Side chain changes in a minibinder against S100 calcium binding protein B

The target is S100 calcium binding protein B: MSELEKAMVAIMDAFHRYAGKEGDEHKLKKAELKELLNHELPHFLGEIHDQETVDKVMEALDSDGDAECDFQEFVAFVAMVTAACHASLEQE

Our starting minibinder, the first reference, is: SARAHRRAILRALRELIAENIPRLKARYRAARRRLAAAGGDGEERRRIEEEIRELRRGISQRTRMRRWASDELANN

Structure prediction before any mutation:
Amino acid sequence: MSELEKAMVAIMDAFHRYAGKEGDEHKLKKAELKELLNHELPHFLGEIHDQETVDKVMEALDSDGDAECDFQEFVAFVAMVTAACHASLEQE
Amino acid sequence: SARAHRRAILRALRELIAENIPRLKARYRAARRRLAAAGGDGEERRRIEEEIRELRRGISQRTRMRRWASDELANN
Repeated sequence: MSELEKAMVAIMDAFHRYAGKEGDEHKLKKAELKELLNHELPHFLGEIHDQETVDKVMEALDSDGDAECDFQEFVAFVAMVTAACHASLEQE
Repeated sequence: SARAHRRAILRALRELIAENIPRLKARYRAARRRLAAAGGDGEERRRIEEEIRELRRGISQRTRMRRWASDELANN
């Protein structure tokens, strides 16, 4: 398995470690999303302490209004974070 | 729409990054105060200096990330 494929699997594994602790195993609730971001992305996003910030992130990701984040929405967010991090390195 | 959804994610990401910057700046200022108060312990001073460098780098990185997100919103 290539390093890129390993990274893609890591994204899937991270989602599933937090999704479905309560109810739907295919979606992240707000508390699960906050836990995921703080444990898995602290170096890219910092620690999220403000509940209003978590609320705004979930609202942006929740395209169908069910107050939960599915895998496709999660991947879109990860891609956006990755792009921001990449751009921060290319500035030299 | 897909465009509107992408823009909503960009705005949320920018806000998340922007709120983290003041927290890093506060930690940077506190680390500088700890360095000024540190005695003759060279190892402790060196560790605090490394922390200061890491905080400065993190502030710069998040500032560039926020700028990128703003540019993306302006261009899309």

Every structure and binding outcome here is a computer prediction, and none is an experimental measurement.

We begin with Glu19→His + Trp68→Val. On the binder's first helix, Glu19 hydrogen bonds to target Thr53 and lies near target Asp50. On its second, Trp68 covers target Met80, Ala83, Ala84 and Ala87. Predicted binding is much weaker. No reliable complex emerges, so we cannot apportion the blame.

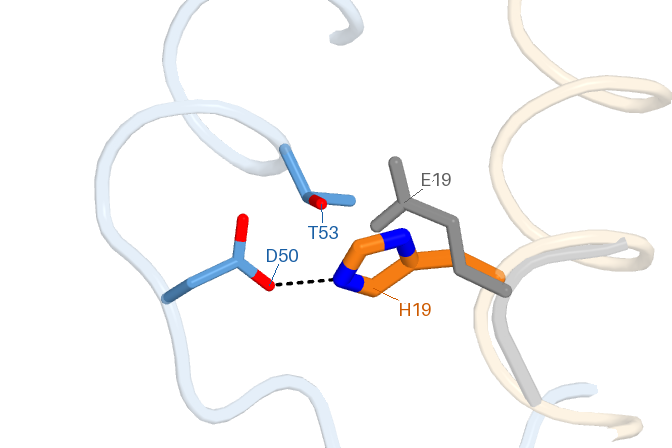
Glu19→His beside target Asp50 and Thr53, with the old side chain gray, the new one orange and the target residues blue. Dashes in these pictures mark polar contacts in a single prediction; a bond that most other predictions lack is treated as absent in the text.

Now take Glu19→Arg alone, replacing the same acid near target Asp50 and Thr53. This is expected to enhance affinity, and the design becomes the reference. Arginine forms a salt bridge with Asp50 and rests against Thr53, probably turning a repulsion between like charges into an attraction.

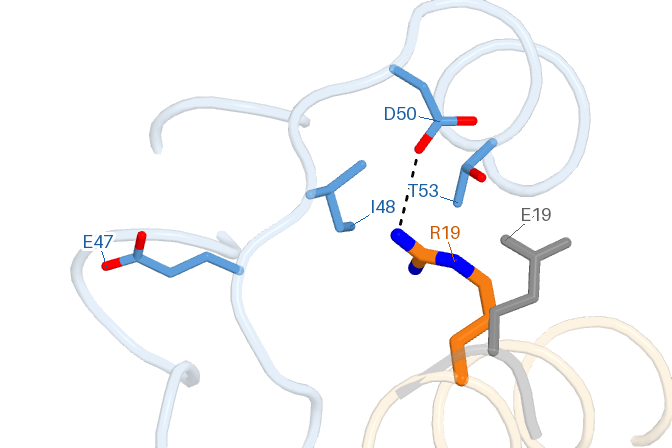
Glu19→Arg with target Glu47, Ile48, Asp50 and Thr53.

Leu13→Phe enlarges a first-helix residue that touches target Met80 and Val81. Predicted binding weakens, so leucine stays. The ring keeps both partners and also reaches target Leu45 and Ala84. The added contacts do not explain the loss, though shifts at neighboring binder residues may signal crowding.

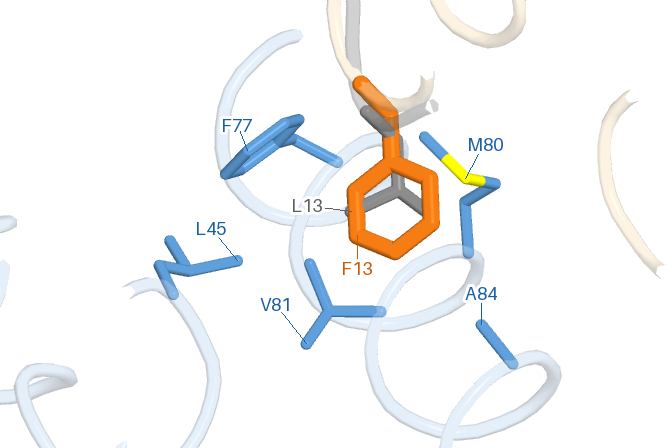
Leu13→Phe among target Leu45, Phe77, Met80, Val81 and Ala84.

Consider Ala12→Val + Arg62→Gln. Ala12 only grazes target Ala60, while Arg62, on the second helix, leans on target His43 and hydrogen bonds to its backbone. The pair gives stronger predicted binding, and we carry both forward. Valine meets target Lys56, Val57 and Ala60, and glutamine bonds to the backbone of target Phe44. Filling spare room at position 12 is a plausible reason, but neither mutation is tested alone.

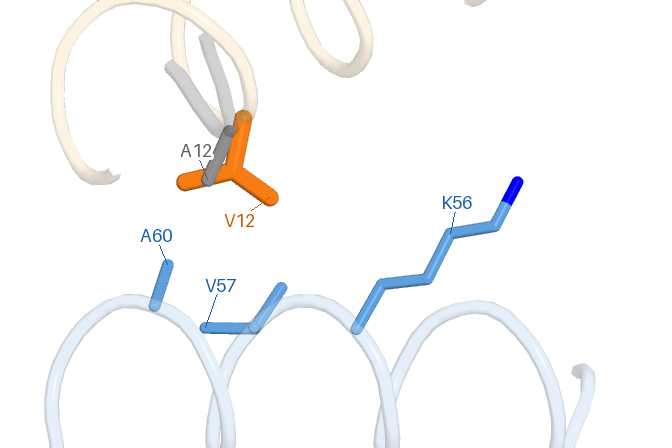
Ala12→Val facing target Lys56, Val57 and Ala60.

Gln62→Met replaces the amide bonded to the backbone of target Phe44. Expected affinity is essentially unchanged, and the reference keeps glutamine. Methionine lies against Phe44, while binder Asn20 picks up hydrogen bonds to the target backbone there, perhaps making up for the lost bond.

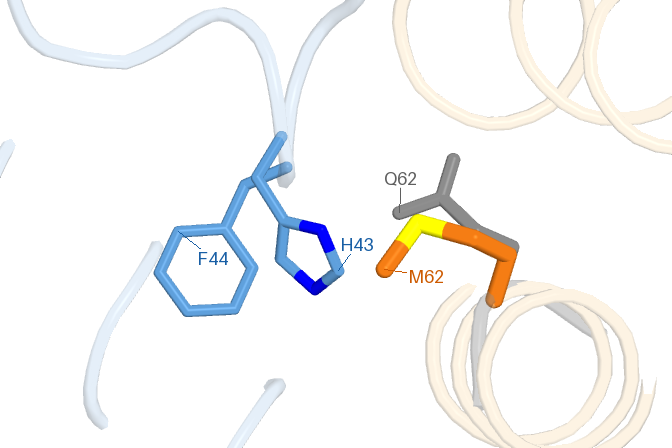
Gln62→Met next to target His43 and Phe44.

In Leu16→Phe + Gln61→Ile, we change a leucine nestled against target Leu45, Ile48 and Val57, and a glutamine that just brushes target Phe44, Cys85 and Ser88. The mutations are expected to reduce affinity greatly, and we keep neither. The binder's placement is uncertain, so crowding by the ring is only a guess.

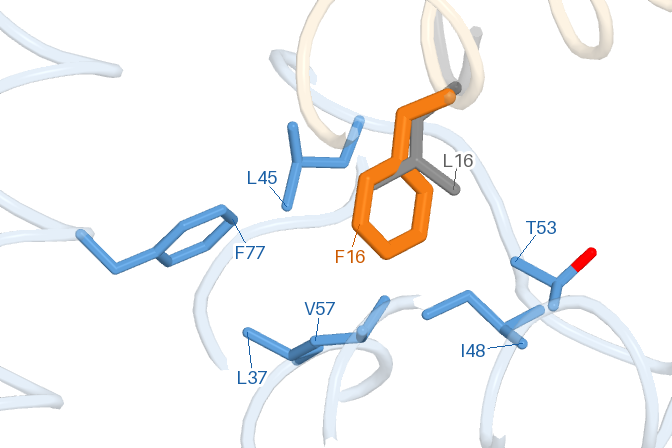
Leu16→Phe amid target Leu45, Ile48, Val57 and Phe77.

Leu16→Phe + Arg64→Asn gives that ring a different companion. Binder Arg64 hydrogen bonds to the backbone of target Ser88, touches target Gln91 and forms a salt bridge with target Glu92. Again predicted binding is far weaker than for the reference. Phenylalanine retains leucine's partners and adds target Thr53, while the short, neutral asparagine loses the hydrogen bond and salt bridge. Suspicion falls on the ring these two designs share, although the lost polar contacts could matter too.

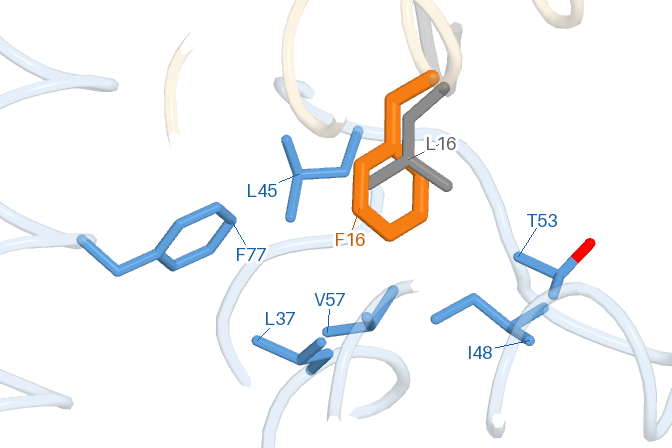
Leu16→Phe with target Leu45, Ile48, Thr53 and Val57.

What about Trp68→Ile, which removes the broad ring lying across target Met80, Ala83, Ala84 and Ala87? We expect it to reduce affinity sharply, so tryptophan stays. Isoleucine touches target Ala87, Ser88 and Gln91, and binder Leu13 also loses target Met80. Alanines leave a shallow surface on a helix, which a wide, flat ring probably covers better than a compact branched chain.

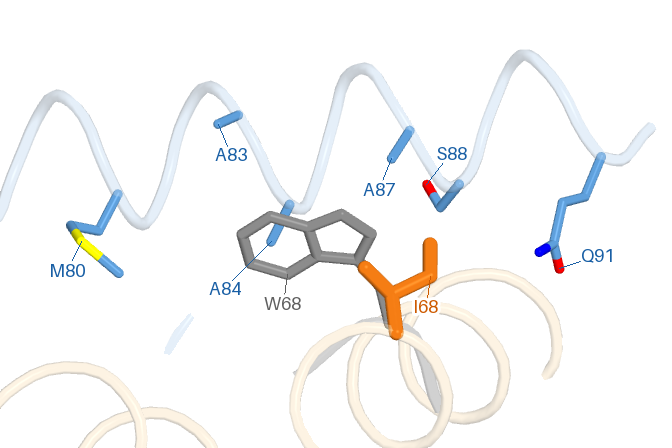
Trp68→Ile along target Met80, Ala83, Ala84, Ala87, Ser88 and Gln91.

Val12→Tyr puts an aromatic ring where valine meets target Lys56, Val57 and Ala60. Predicted binding becomes much weaker, and we retain valine. There is no trustworthy bound structure, but a space that suits valine may be too tight for tyrosine.

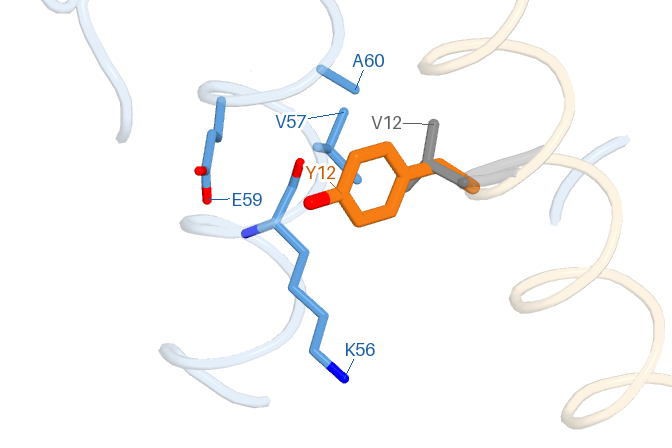
Val12→Tyr laid onto the earlier design's pose, with target Lys56, Val57, Glu59 and Ala60.

With Arg19→Tyr + Gln61→Tyr, we replace the arginine bonded to target Asp50 and Thr53, and the glutamine skimming target Phe44, Cys85 and Ser88. The result is far weaker predicted binding, and the reference stands. No dependable arrangement appears, leaving both lost charge and added bulk as possible causes.

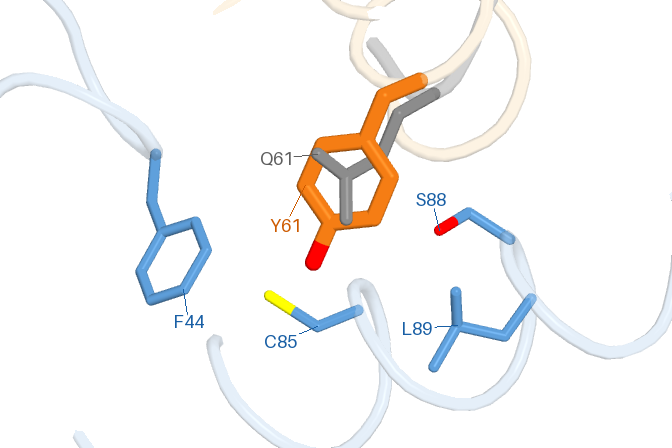
Gln61→Tyr near target Phe44, Cys85, Ser88 and Leu89.

Gln61→Arg + Trp68→Tyr alters that same lightly engaged glutamine and the tryptophan over target Met80 and the nearby alanines. This is expected to reduce affinity, so neither is kept. Arginine reaches target Phe44. Tyrosine holds target Ala83, Ala84 and Ala87, but both it and binder Leu13 are out of contact with Met80, suggesting that the smaller ring is only a partial substitute.

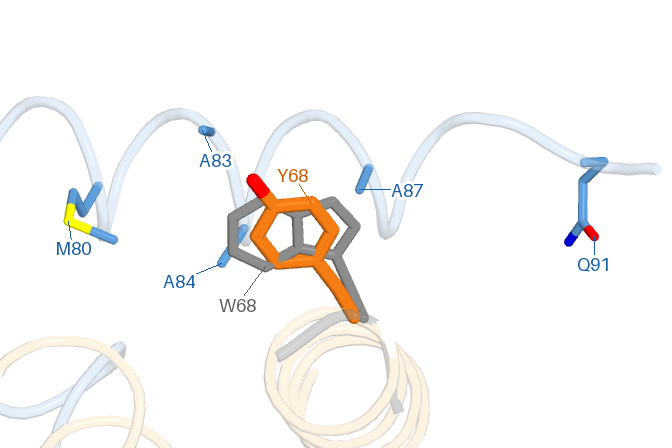
Trp68→Tyr over target Met80, Ala83, Ala84 and Ala87.

Next comes Leu16→Trp + Met65→His. The leucine sits against target Leu45, Ile48 and Val57, and the methionine against target Ala84 and Cys85. Predicted binding is much weaker, and we set the design aside. With no credible complex to inspect, we can only suspect excess bulk at 16 or a polar ring in a nonpolar spot at 65.

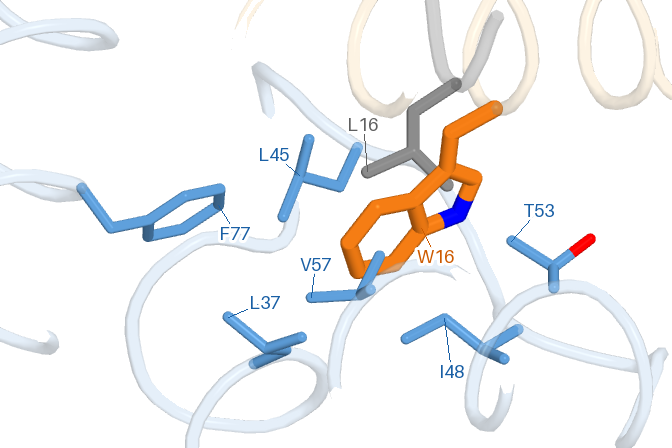
Leu16→Trp among target Leu45, Ile48, Val57 and Phe77.

Ile9→Leu + Glu15→Phe changes the first helix, where Ile9 touches target Ala76, Phe77 and Met80, and Glu15 forms a salt bridge with target Lys56. Together they are expected to enhance affinity, and both enter the reference. Leucine adds target Leu61, phenylalanine lies along target Thr53 and Lys56, and binder Arg19 shifts to the backbone of target Glu47. Better nonpolar packing may outweigh the salt bridge, though we cannot divide the credit.

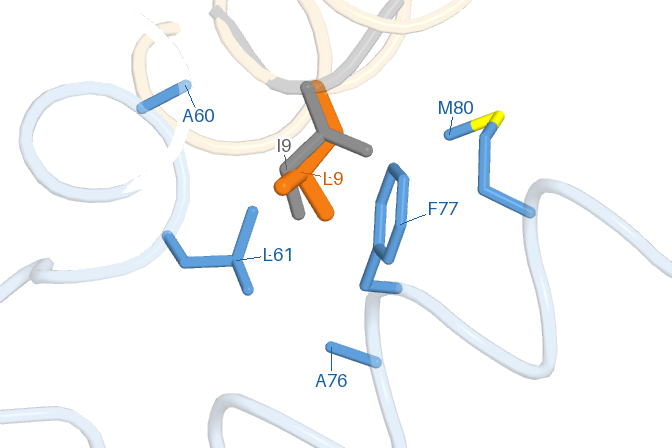
Ile9→Leu with target Leu61, Ala76, Phe77 and Met80.

In Phe15→Trp + Met65→Leu, we enlarge the ring on target Thr53 and Lys56 and swap the flexible chain on target Ala84 and Cys85. Predicted binding weakens greatly, leaving the reference as it is. Tryptophan keeps only Lys56, leucine adds target Ser88, and binder Leu13 loses target Met80. Either new shape might disturb how the helices sit, but these modest changes hardly explain so large a drop.

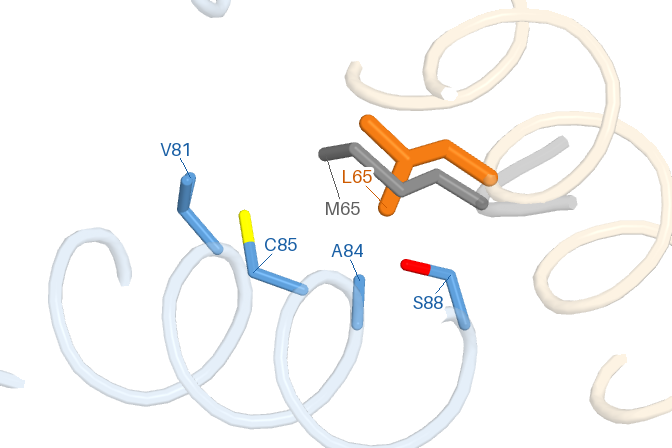
Met65→Leu beside target Val81, Ala84, Cys85 and Ser88.

Leu13→Trp + Arg19→Phe replaces the leucine on target Met80 and Val81 and the arginine bonded to the backbone of target Glu47. This is expected to reduce affinity severely, and neither goes forward. The binder finds no convincing position. Tryptophan may be too large, and phenylalanine cannot supply arginine's hydrogen bond.

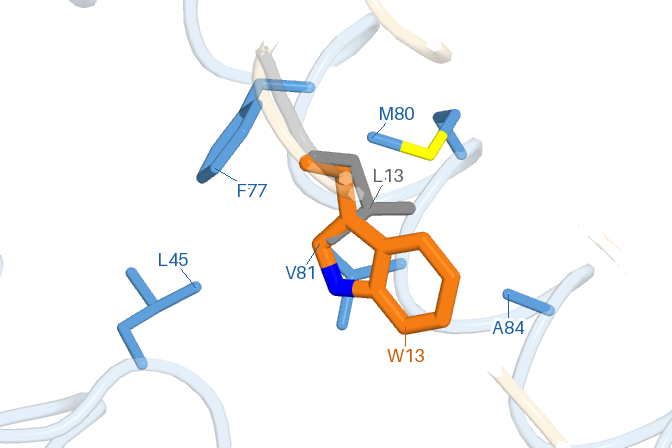
Leu13→Trp amid target Leu45, Phe77, Met80, Val81 and Ala84.

Phe15→Lys + Trp68→Met exchanges rings for flexible chains, one at target Thr53 and Lys56, the other over target Met80 and its neighboring alanines. Predicted binding is far weaker, so both rings stay. The new contacts cannot be read reliably, but lysine might repel Lys56, and the result agrees with the other designs lacking Trp68.

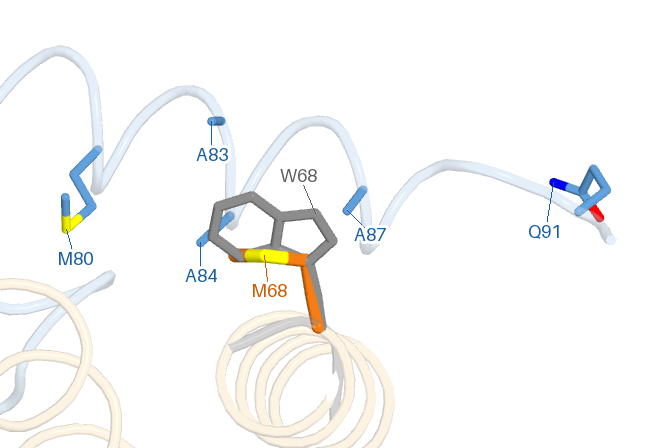
Trp68→Met facing target Met80, Ala83, Ala84 and Ala87.

Phe15→Gly + Gln62→Lys removes the side chain on target Thr53 and Lys56, and replaces the glutamine now bonded to the backbones of target His43 and Phe44. Here predicted binding is weaker, and we adopt neither. Glycine makes no lasting contact, while lysine keeps the His43 bond and rests on Phe44. Lost packing and glycine's tendency to loosen helices are likely contributors, although lysine may share the cost.

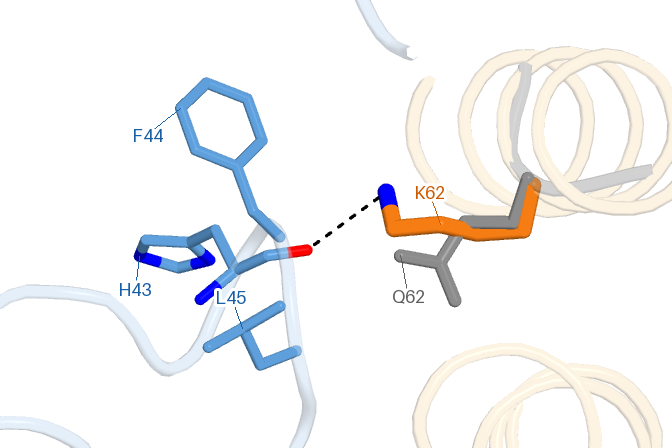
Gln62→Lys with target His43, Phe44 and Leu45.

The best design of the series therefore carries Ile9→Leu + Ala12→Val + Glu15→Phe + Glu19→Arg + Arg62→Gln. Its predicted binding is much stronger than that of the start, and its interface is modelled with confidence.

Its sequence is: SARAHRRALLRVLRFLIARNIPRLKARYRAARRRLAAAGGDGEERRRIEEEIRELRRGISQQTRMRRWASDELANN

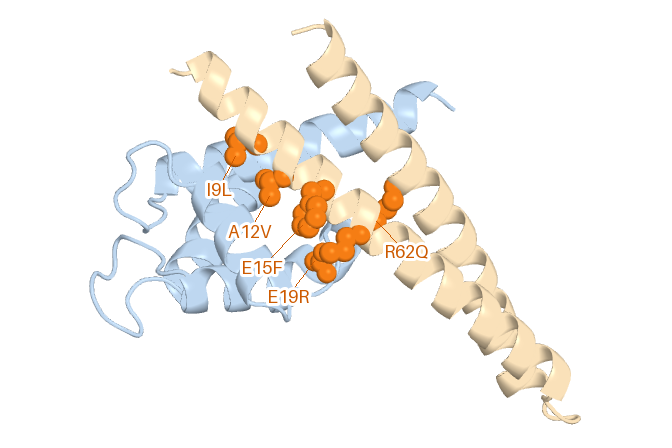
The whole final complex, with the target pale blue, the binder pale orange and the side chains that differ from the start as orange spheres.

So what does this target want? The predictions favor a core of medium-sized aliphatic side chains on the binder's first helix: Leu9 against target Leu61 and Phe77, Val12 against target Val57 and Ala60, Leu13 against target Met80 and Val81, and Leu16 against target Leu45 and Ile48. Beside them, binder Phe15 covers target Thr53 and Lys56. On the second helix, they favor the broad ring of Trp68 over target Met80 and the alanines, with flexible Met65 on target Ala84 and Cys85.

Around that core, the preferred binder residues are polar: Arg19 near the target's acidic Glu47 and Asp50, and Arg64 reaching target Glu92. Position 62 accepts either glutamine or methionine. The predictions argue against an acid at 19, aromatic rings at 12 and 13, and smaller replacements for Trp68. They also disfavor rings at 16, but that advice, like the preferences at 9, 15, 64 and 65, rests on paired mutations and is less certain.